Side-chain requirements for a nanobody against a YpoC-like domain

The site on this YpoC-like domain-containing protein from Aeribacillus poses a mixed chemical problem. Its helices and loops place hydrophobic side chains among charged groups and exposed backbone, so a binder must cover nonpolar surface without leaving buried polar groups unpaired. All structures and binding outcomes below are computed estimates, presumably reasonable but not measured.

Target sequence: MFHLPEQFQNTAFFDEESVYLHPTDFFYYDLQYLAGMVDTRPWEASEQFLPKLFKQWKEIQTEIQRTITKPFKTDRQNMMTGICLYIQLLYWLNEKPVHSLHLDEIKKLDIAPVNIEDRLTFILKKPTQYHAYIQLNELFTETEKLFYKHQAIKKAKQKGASKNSG

Starting nanobody: QVQLVESGGGVVQPGRSLRLSCAASGFTYNLGDEGWYRQAPGKQRELVASILIAIGDTNYADSVKGRFTISRDNSKNTMYLQMNSLKPEDTAVYYCAKERFTPRGQYIYWGQGTQVTVSS

Structure prediction before any mutation:
Amino acid sequence: MFHLPEQFQNTAFFDEESVYLHPTDFFYYDLQYLAGMVDTRPWEASEQFLPKLFKQWKEIQTEIQRTITKPFKTDRQNMMTGICLYIQLLYWLNEKPVHSLHLDEIKKLDIAPVNIEDRLTFILKKPTQYHAYIQLNELFTETEKLFYKHQAIKKAKQKGASKNSG
Amino acid sequence: QVQLVESGGGVVQPGRSLRLSCAASGFTYNLGDEGWYRQAPGKQRELVASILIAIGDTNYADSVKGRFTISRDNSKNTMYLQMNSLKPEDTAVYYCAKERFTPRGQYIYWGQGTQVTVSS
Repeated sequence: MFHLPEQFQNTAFFDEESVYLHPTDFFYYDLQYLAGMVDTRPWEASEQFLPKLFKQWKEIQTEIQRTITKPFKTDRQNMMTGICLYIQLLYWLNEKPVHSLHLDEIKKLDIAPVNIEDRLTFILKKPTQYHAYIQLNELFTETEKLFYKHQAIKKAKQKGASKNSG
Repeated sequence: QVQLVESGGGVVQPGRSLRLSCAASGFTYNLGDEGWYRQAPGKQRELVASILIAIGDTNYADSVKGRFTISRDNSKNTMYLQMNSLKPEDTAVYYCAKERFTPRGQYIYWGQGTQVTVSS
């Protein structure tokens, strides 16, 4: 059952400052871009930005592992944070800003691990199950391999065009 | 700026229907639950219905199952609560809420509430 923490139930959170986007928030650049407010576009410079997201996953992963309770349940906040990061990563790998969190849109992305829709559905339905964490980590690993594979193909095409013997 | 605006509340007789709407302005991405809560005088705020935006899965309090339906229009970023067969015990202020997860923690955005009164 979805249950609000006690400290939030007694406070109205309509303060505009509490909704302000911080540069460390997920989707910061995507939301600013969609609003026409910023020109930074990490999805157009993926070789610079995606490695930072993989590093960020390792930090989240460490926190998830530190907070596992017995019998092997994961912290919901950390899992949801990891899922947000993964969706951002997947869109940026496809050179697109995050414009939707719905699986109907995510499944249209050309570069993705096999069965991405079913795998994300599994994770989102019960994110505190240990197997959801295992699946999320597999998605990050597979997507990192996809990223470097596509980068190597891009570099080979650039160098092949200038160094073909003909 | 994110704002949640509820509408559709009112005074109705038992057995009648109401439809609540929650329009969000200032788009925010939410992977967590979105939903409707209600609070009767002197009672704690309780979950009525929730929907997981990414996959559309719904959940309902036992007291409203079969009578209430939560839905969402993603193109309008608007959430609805269809309330059928209303009873006096459904009388409450109804709030919409959206979860947001950030690296710093979990936050809940609340609307200002809309009164629903079921009486003869």

Numbering runs sequentially along each chain and follows no antibody scheme. In the starting model, the nanobody's CDR1 loop meets hydrophobic residues around target Leu101, CDR2 lies along target His102, Leu103 and Lys125, and CDR3 reaches target Asp25, Arg76 and Gln77. Each candidate is made from and compared with the current lead, the best design up to that point. All substitutions are in the binder.

(1) Gly105Ser changes a CDR3 glycine that only grazes target Gln77. What follows for predicted binding is a large impairment, and the starting design remains the lead. No reliable binding arrangement emerges. The loop may depend on glycine's flexibility in this sequence, but the original contact does not explain the loss.

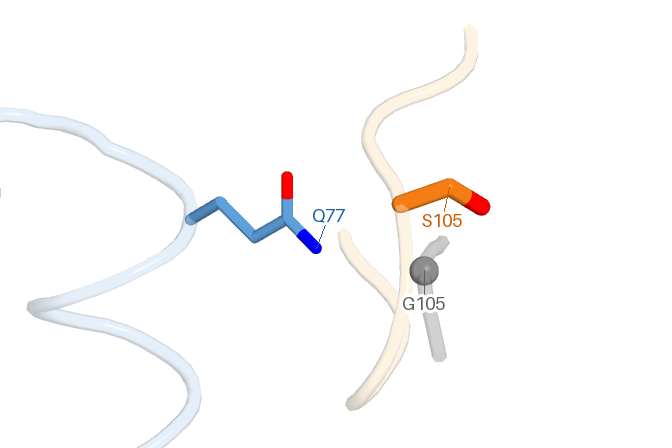
Gly105Ser beside target Gln77, with the old side chain in gray, the new one in orange and target residues in blue. The close-ups each come from a single predicted structure, whose polar contacts are dashed; the text counts only contacts that most of the models share.

(2) Phe101Leu replaces a CDR3 ring that rests against target Gln77 and Met80. Following this substitution, the target is expected to be bound far worse than by the current lead, and the binder cannot be placed with confidence. Leucine is also hydrophobic, so the ring's size or flat shape probably matters on this helical surface.

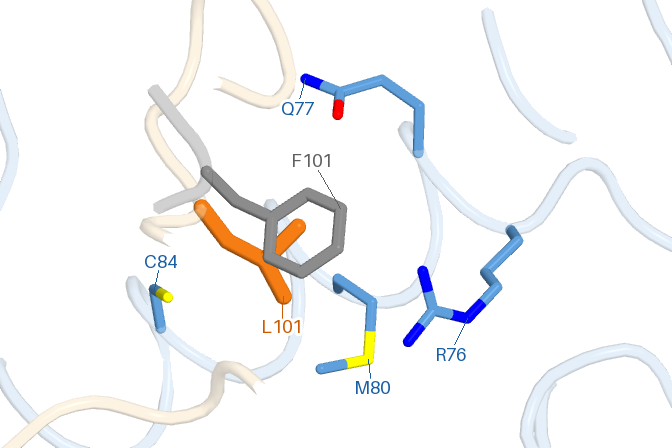
Phe101Leu, overlaid on the lead's pose, with target Arg76, Gln77, Met80 and Cys84.

(3) Asn30Ile is assessed in CDR1, where the asparagine makes marginal contact with target Leu101. The binder is predicted to underperform the current lead by a wide margin, with no dependable pose. So slight a contact offers little explanation, although a β-branched residue might distort the loop.

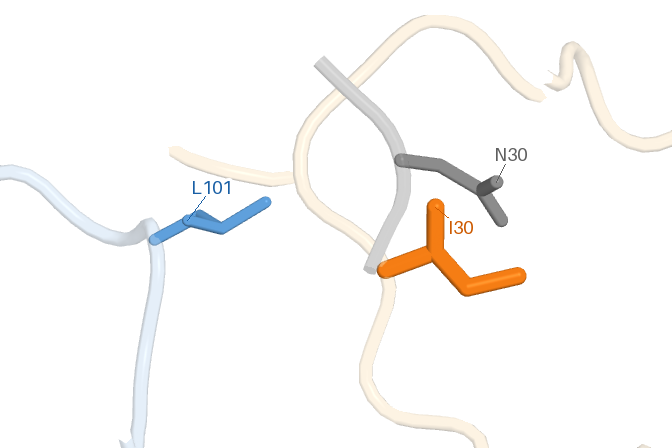
Asn30Ile, overlaid on the lead's pose, near target Leu101.

(4) Arg100Asn and Ile108Met change CDR3, where the arginine forms a salt bridge with target Asp25 and the isoleucine contacts target Phe8. The computed result is a severe impairment of binding, and the geometry of the complex becomes uncertain. Loss of the charge pair is a plausible cause, but the two effects cannot be separated.

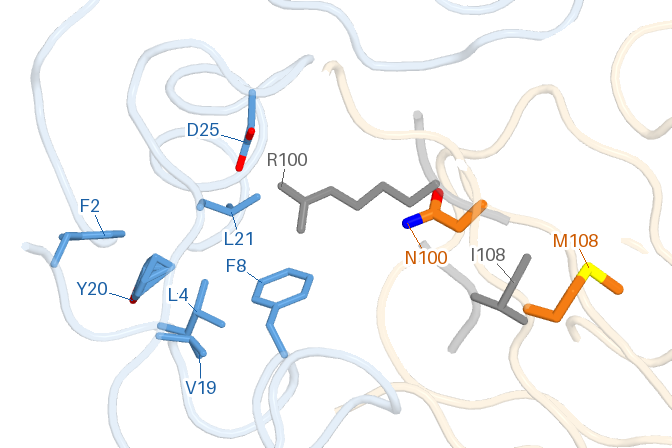
Arg100Asn and Ile108Met among target residues including Phe8, Val19 and Asp25.

(5) Leu31Ile is combined with Phe101Leu. Binder Leu31 sits against target Met80, Ile83, Cys84, Ile87 and Leu101, and binder Phe101 against target Gln77 and Met80. The target is predicted to be bound much less well than by the current lead, and no clear pose results. Phe101Leu alone causes a large loss, so little can be inferred about Leu31Ile.

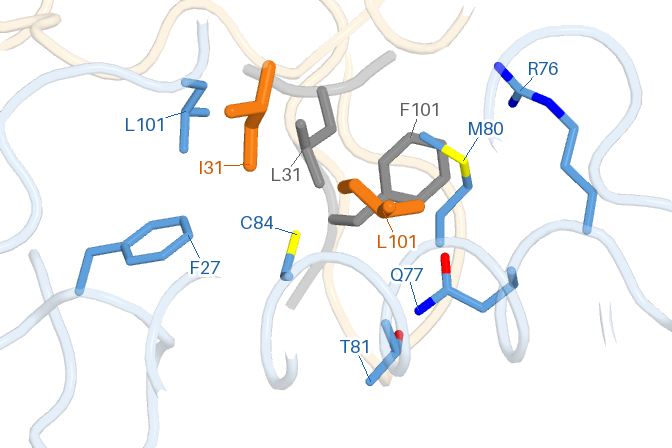
Leu31Ile and Phe101Leu, overlaid on the lead's pose, with target residues including Gln77, Met80, Cys84 and Leu101.

(6) Ile53Val shortens a CDR2 residue that lies against target His102 and hydrogen-bonds to it through the binder's backbone. In the prediction, this binder outperforms the current lead and replaces it. Val53 only brushes the histidine. Elsewhere, binder Gln1 gains contact with target Tyr20, while binder Arg100 and Arg104 hydrogen-bond to the target's Tyr20 backbone and Thr24, respectively. The benefit may be indirect, with the smaller residue letting the nanobody settle differently.

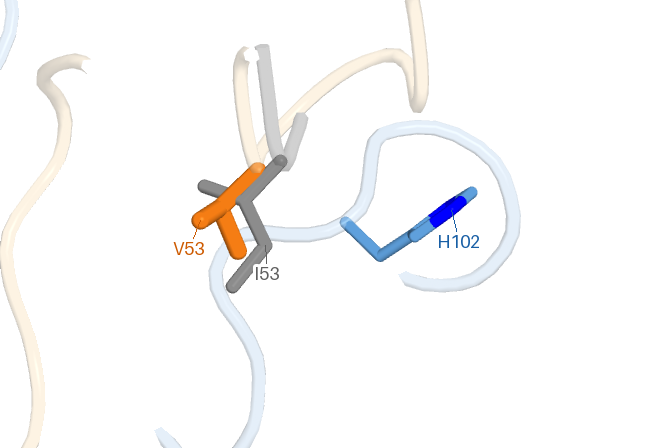
Ile53Val beside target His102.

(7) Thr28Asp and Tyr29Phe alter CDR1. The threonine grazes target Leu31, while the tyrosine contacts target Phe27, Leu31, Val98, His99 and Leu101 and hydrogen-bonds to the His99 backbone. A large impairment of modelled binding follows, leaving the pose unresolved. Either the missing hydroxyl or a new charge beside hydrophobic surface could contribute.

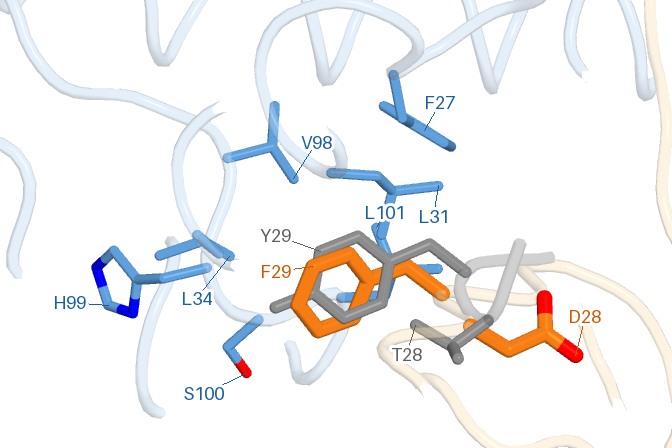
Thr28Asp and Tyr29Phe with target residues including Phe27, Leu31, His99 and Leu101.

(8) Tyr29Leu replaces the same tyrosine, and Leu52Ile changes a CDR2 contact with target Leu124. With both, the target is expected to be bound better than by the current lead, and both are carried forward. Leu29 keeps the tyrosine's packing partners and adds target Ser100, but lacks its hydrogen bond, which therefore appears dispensable. Binder Ile52 and Asp33 now contact target His3. Leucine may fit the nonpolar patch better, although neither substitution can be credited alone.

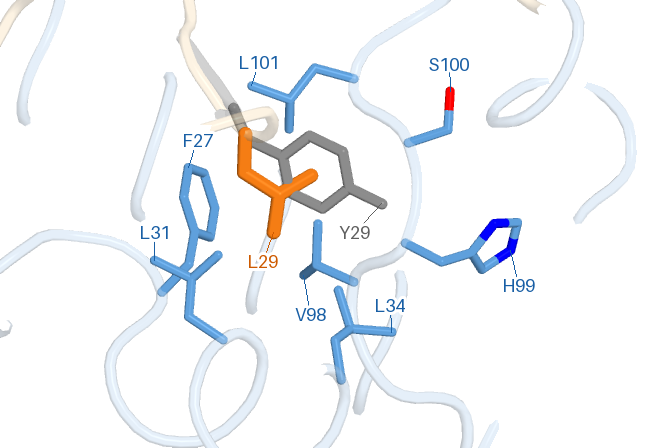
Tyr29Leu with target Phe27, Leu31, Leu34 and Val98 through Leu101.

(9) Leu29Ile and Asp33Gly are assessed together. The leucine occupies the patch just described, and the aspartate hydrogen-bonds to target His3 and contacts target Leu4. The binder is computed to underperform the current lead. Ile29 keeps most contacts, but Gly33 scarcely reaches target Phe2. The nanobody shifts, and its framework loses hydrogen bonds to the target backbone at Pro5, Glu6 and Phe8. Removing the aspartate may loosen this N-terminal segment, though the isoleucine could also contribute.

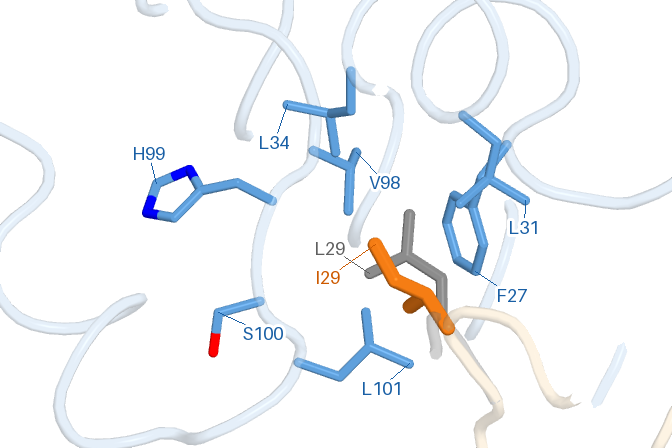
Leu29Ile with target Phe27, Leu31, Leu34 and Val98 through Leu101.

(10) Glu99Leu removes a CDR3 glutamate that contacts target Leu4 and forms a salt bridge with target Arg76. The predicted consequence is greatly impaired binding, with no trustworthy placement of the nanobody. Leucine cannot balance the arginine's charge, which suggests that the ion pair helps hold the interface together.

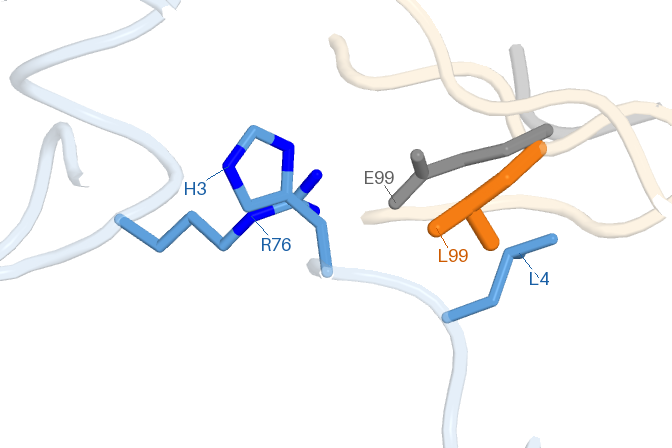
Glu99Leu, overlaid on the lead's pose, with target His3, Leu4 and Arg76.

(11) Ala54Asn accompanies Tyr109His. The alanine shares a backbone hydrogen bond with target Leu103, whereas the tyrosine has no persistent contact in the current lead. Following these substitutions, the target is expected to be bound far more weakly, and the pose is uncertain. A larger polar residue may disturb the backbone pairing, but an effect of His109 is not excluded.

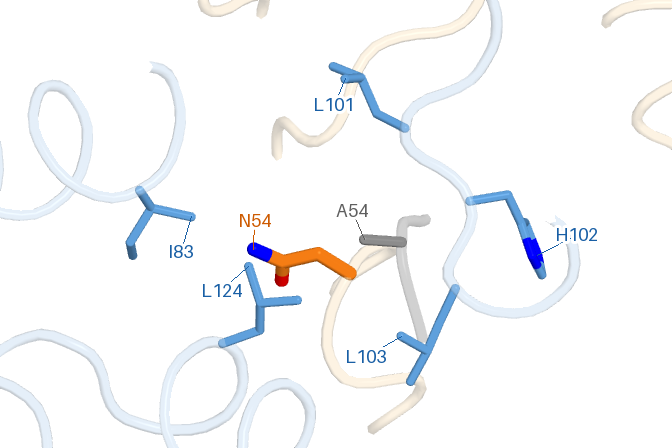
Ala54Asn, overlaid on the lead's pose, with target Ile83, Leu101, His102, Leu103 and Leu124.

(12) Gly105Ser is assessed again, now in a binder carrying Ile53Val, Tyr29Leu and Leu52Ile, where the glycine still grazes target Gln77. The candidate is predicted to perform like the current lead and is not retained. The Ser105 backbone hydrogen-bonds to Gln77, and binder Asp57 gains packing against target Lys125. The contrast with candidate 1 suggests that tolerance of serine depends on the rest of the binder.

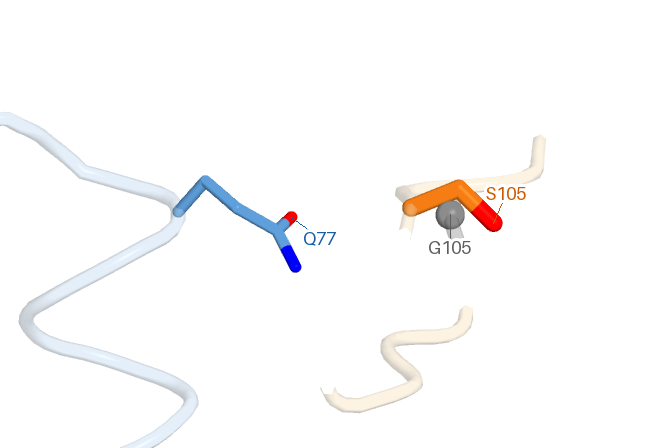
Gly105Ser beside target Gln77.

(13) Ala54Val changes the alanine paired with target Leu103, and Gln106Glu changes a CDR3 residue at the fringe of target Arg76 and Gln77. What follows in the model is impaired binding. Val54 keeps the backbone bond and adds contacts with target Leu101 and Leu124, while Glu106 forms a salt bridge with Arg76. However, binder Leu31, Ile52 and Glu99 lose packing with target Leu124, His3 and Leu4, respectively. The local gains apparently cost some of the wider fit.

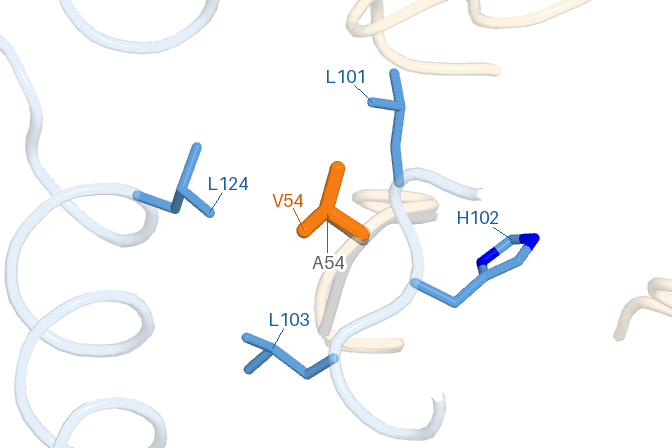
Ala54Val with target Leu101, His102, Leu103 and Leu124.

(14) Gly56Asp adds a side chain at a CDR2 position with no stable contact, and Gln106Ser shortens the glutamine bordering target Arg76 and Gln77. The target is predicted to be bound better than by the current lead, and this candidate takes its place. Asp56 packs against and hydrogen-bonds to target His102, despite the nearby negative charge of target Asp104, while Ser106 remains peripheral. Binder Ile52 gains contact with target Lys125, and binder Asp33 exchanges target His3 and Leu4 for Phe2. The histidine contact is a plausible source of the gain, but its effect is not isolated.

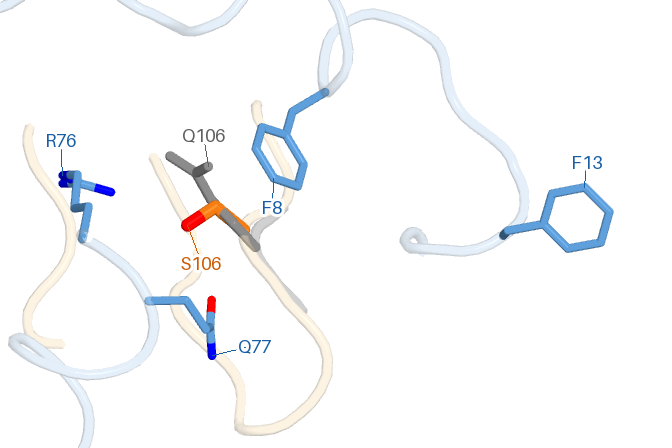
Gln106Ser with target Phe8, Phe13, Arg76 and Gln77.

(15) Ser50Tyr and Thr102Val are assessed at a serine touching target Phe2 and a threonine whose backbone hydrogen-bonds to target Gln77. The binder is expected to fall far short of the current lead and has no well-defined pose. Tyrosine could crowd the target's N-terminus, or valine could alter the shape of CDR3.

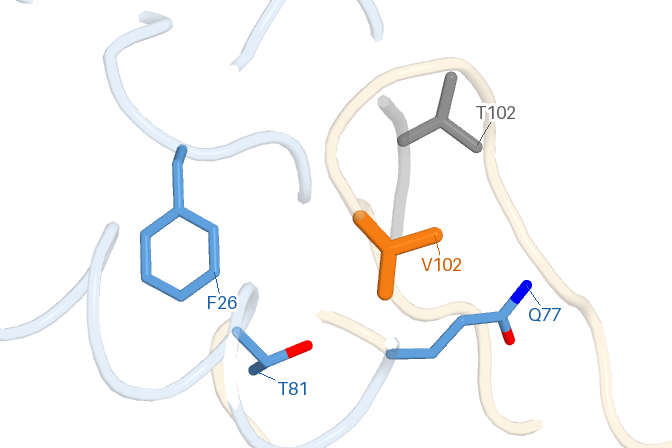
Thr102Val with target Phe26, Gln77 and Thr81.

(16) Leu29Ser and Ala54Phe change the leucine covering the patch around target Phe27, Leu34 and Leu101 and the alanine paired with target Leu103. Predicted binding suffers a large impairment, and no convincing complex emerges. Serine probably leaves the patch poorly covered, and phenylalanine may obstruct the backbone pairing. Either could suffice.

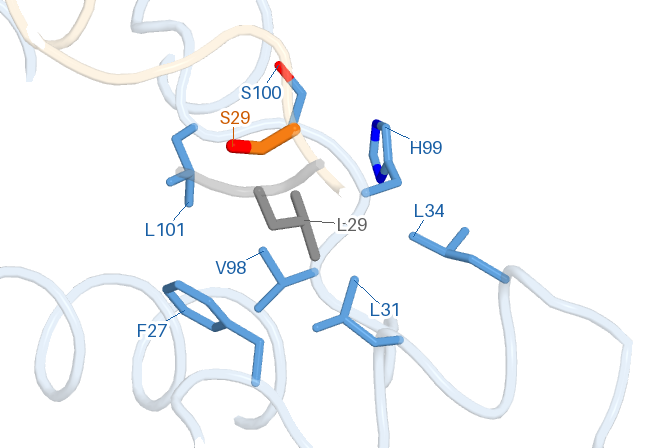
Leu29Ser, overlaid on the lead's pose, with target Phe27, Leu31, Leu34 and Val98 through Leu101.

(17) Asp33Ser is paired with Asn59Leu. In the current lead, the aspartate contacts target Phe2 and forms a salt bridge with target Arg76, while the asparagine brushes target Met1. Following these changes, the target is expected to be bound far worse. Ser33 hardly reaches the arginine, Leu59 finds no lasting partner, and the pose shifts, separating binder Phe101 from target Cys84. The lost charge pair seems the likelier cause.

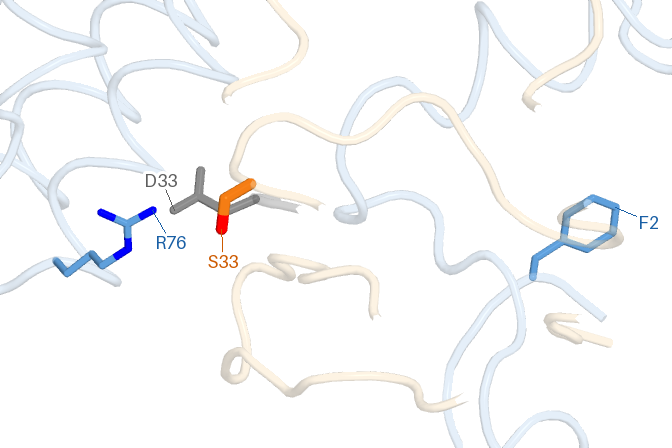
Asp33Ser with target Phe2 and Arg76.

(18) Asp33Ile and Arg100Tyr are assessed at the same aspartate and at an arginine that now only skims target Ser18. The binder is predicted to underperform the current lead. Ile33 and Tyr100 make only slight contact with target Arg76 and Val19, respectively, and binder Val53 loses a backbone hydrogen bond that it makes to target His102 in the lead. This again suggests a preference for aspartate at position 33, although the second substitution confounds the comparison.

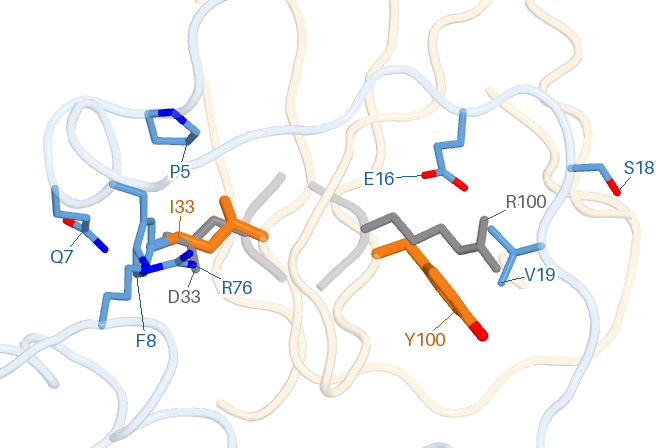
Asp33Ile and Arg100Tyr with target residues including Ser18, Val19 and Arg76.

The best design overall is candidate 14, which carries Tyr29Leu, Leu52Ile, Ile53Val, Gly56Asp and Gln106Ser. It is predicted to bind far better than the starting nanobody, and its interface is modelled with confidence.

Final sequence: QVQLVESGGGVVQPGRSLRLSCAASGFTLNLGDEGWYRQAPGKQRELVASIIVAIDDTNYADSVKGRFTISRDNSKNTMYLQMNSLKPEDTAVYYCAKERFTPRGSYIYWGQGTQVTVSS

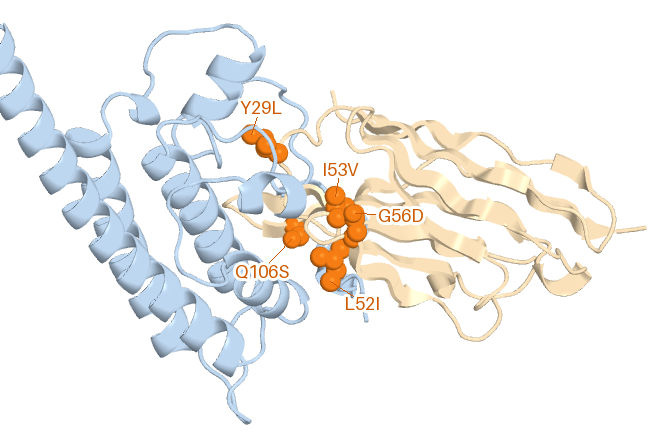
The final complex, with the target in pale blue, the binder in pale orange and side chains that differ from the start as orange spheres.

The predictions favor well-fitted hydrophobic side chains on this target's nonpolar patches. Binder Leu29 covers the patch around target Phe27, Leu31 and Val98, and binder Leu31 meets target Met80, Ile83 and Cys84. Binder Ile55 lies against target Leu103 and Leu124. Binder position 101, against target Gln77 and Met80, favors phenylalanine over leucine.

The favored polar contacts are largely acidic. Binder Glu99 and Asp33 pair with target Arg76, binder Asp57 with target Lys125, and binder Asp56 with target His102, although only Glu99 is tested alone. Compact residues, valine and alanine, are favored at binder positions 53 and 54, where the backbone hydrogen-bonds to target His102 and Leu103.

The predictions disfavor removing the acids near target Arg76 or replacing binder Asn30 with isoleucine. Paired substitutions also caution against enlarging binder Ala54 or placing a small polar residue at position 29. New contacts do not by themselves improve predicted binding, and are best judged alongside what they displace elsewhere.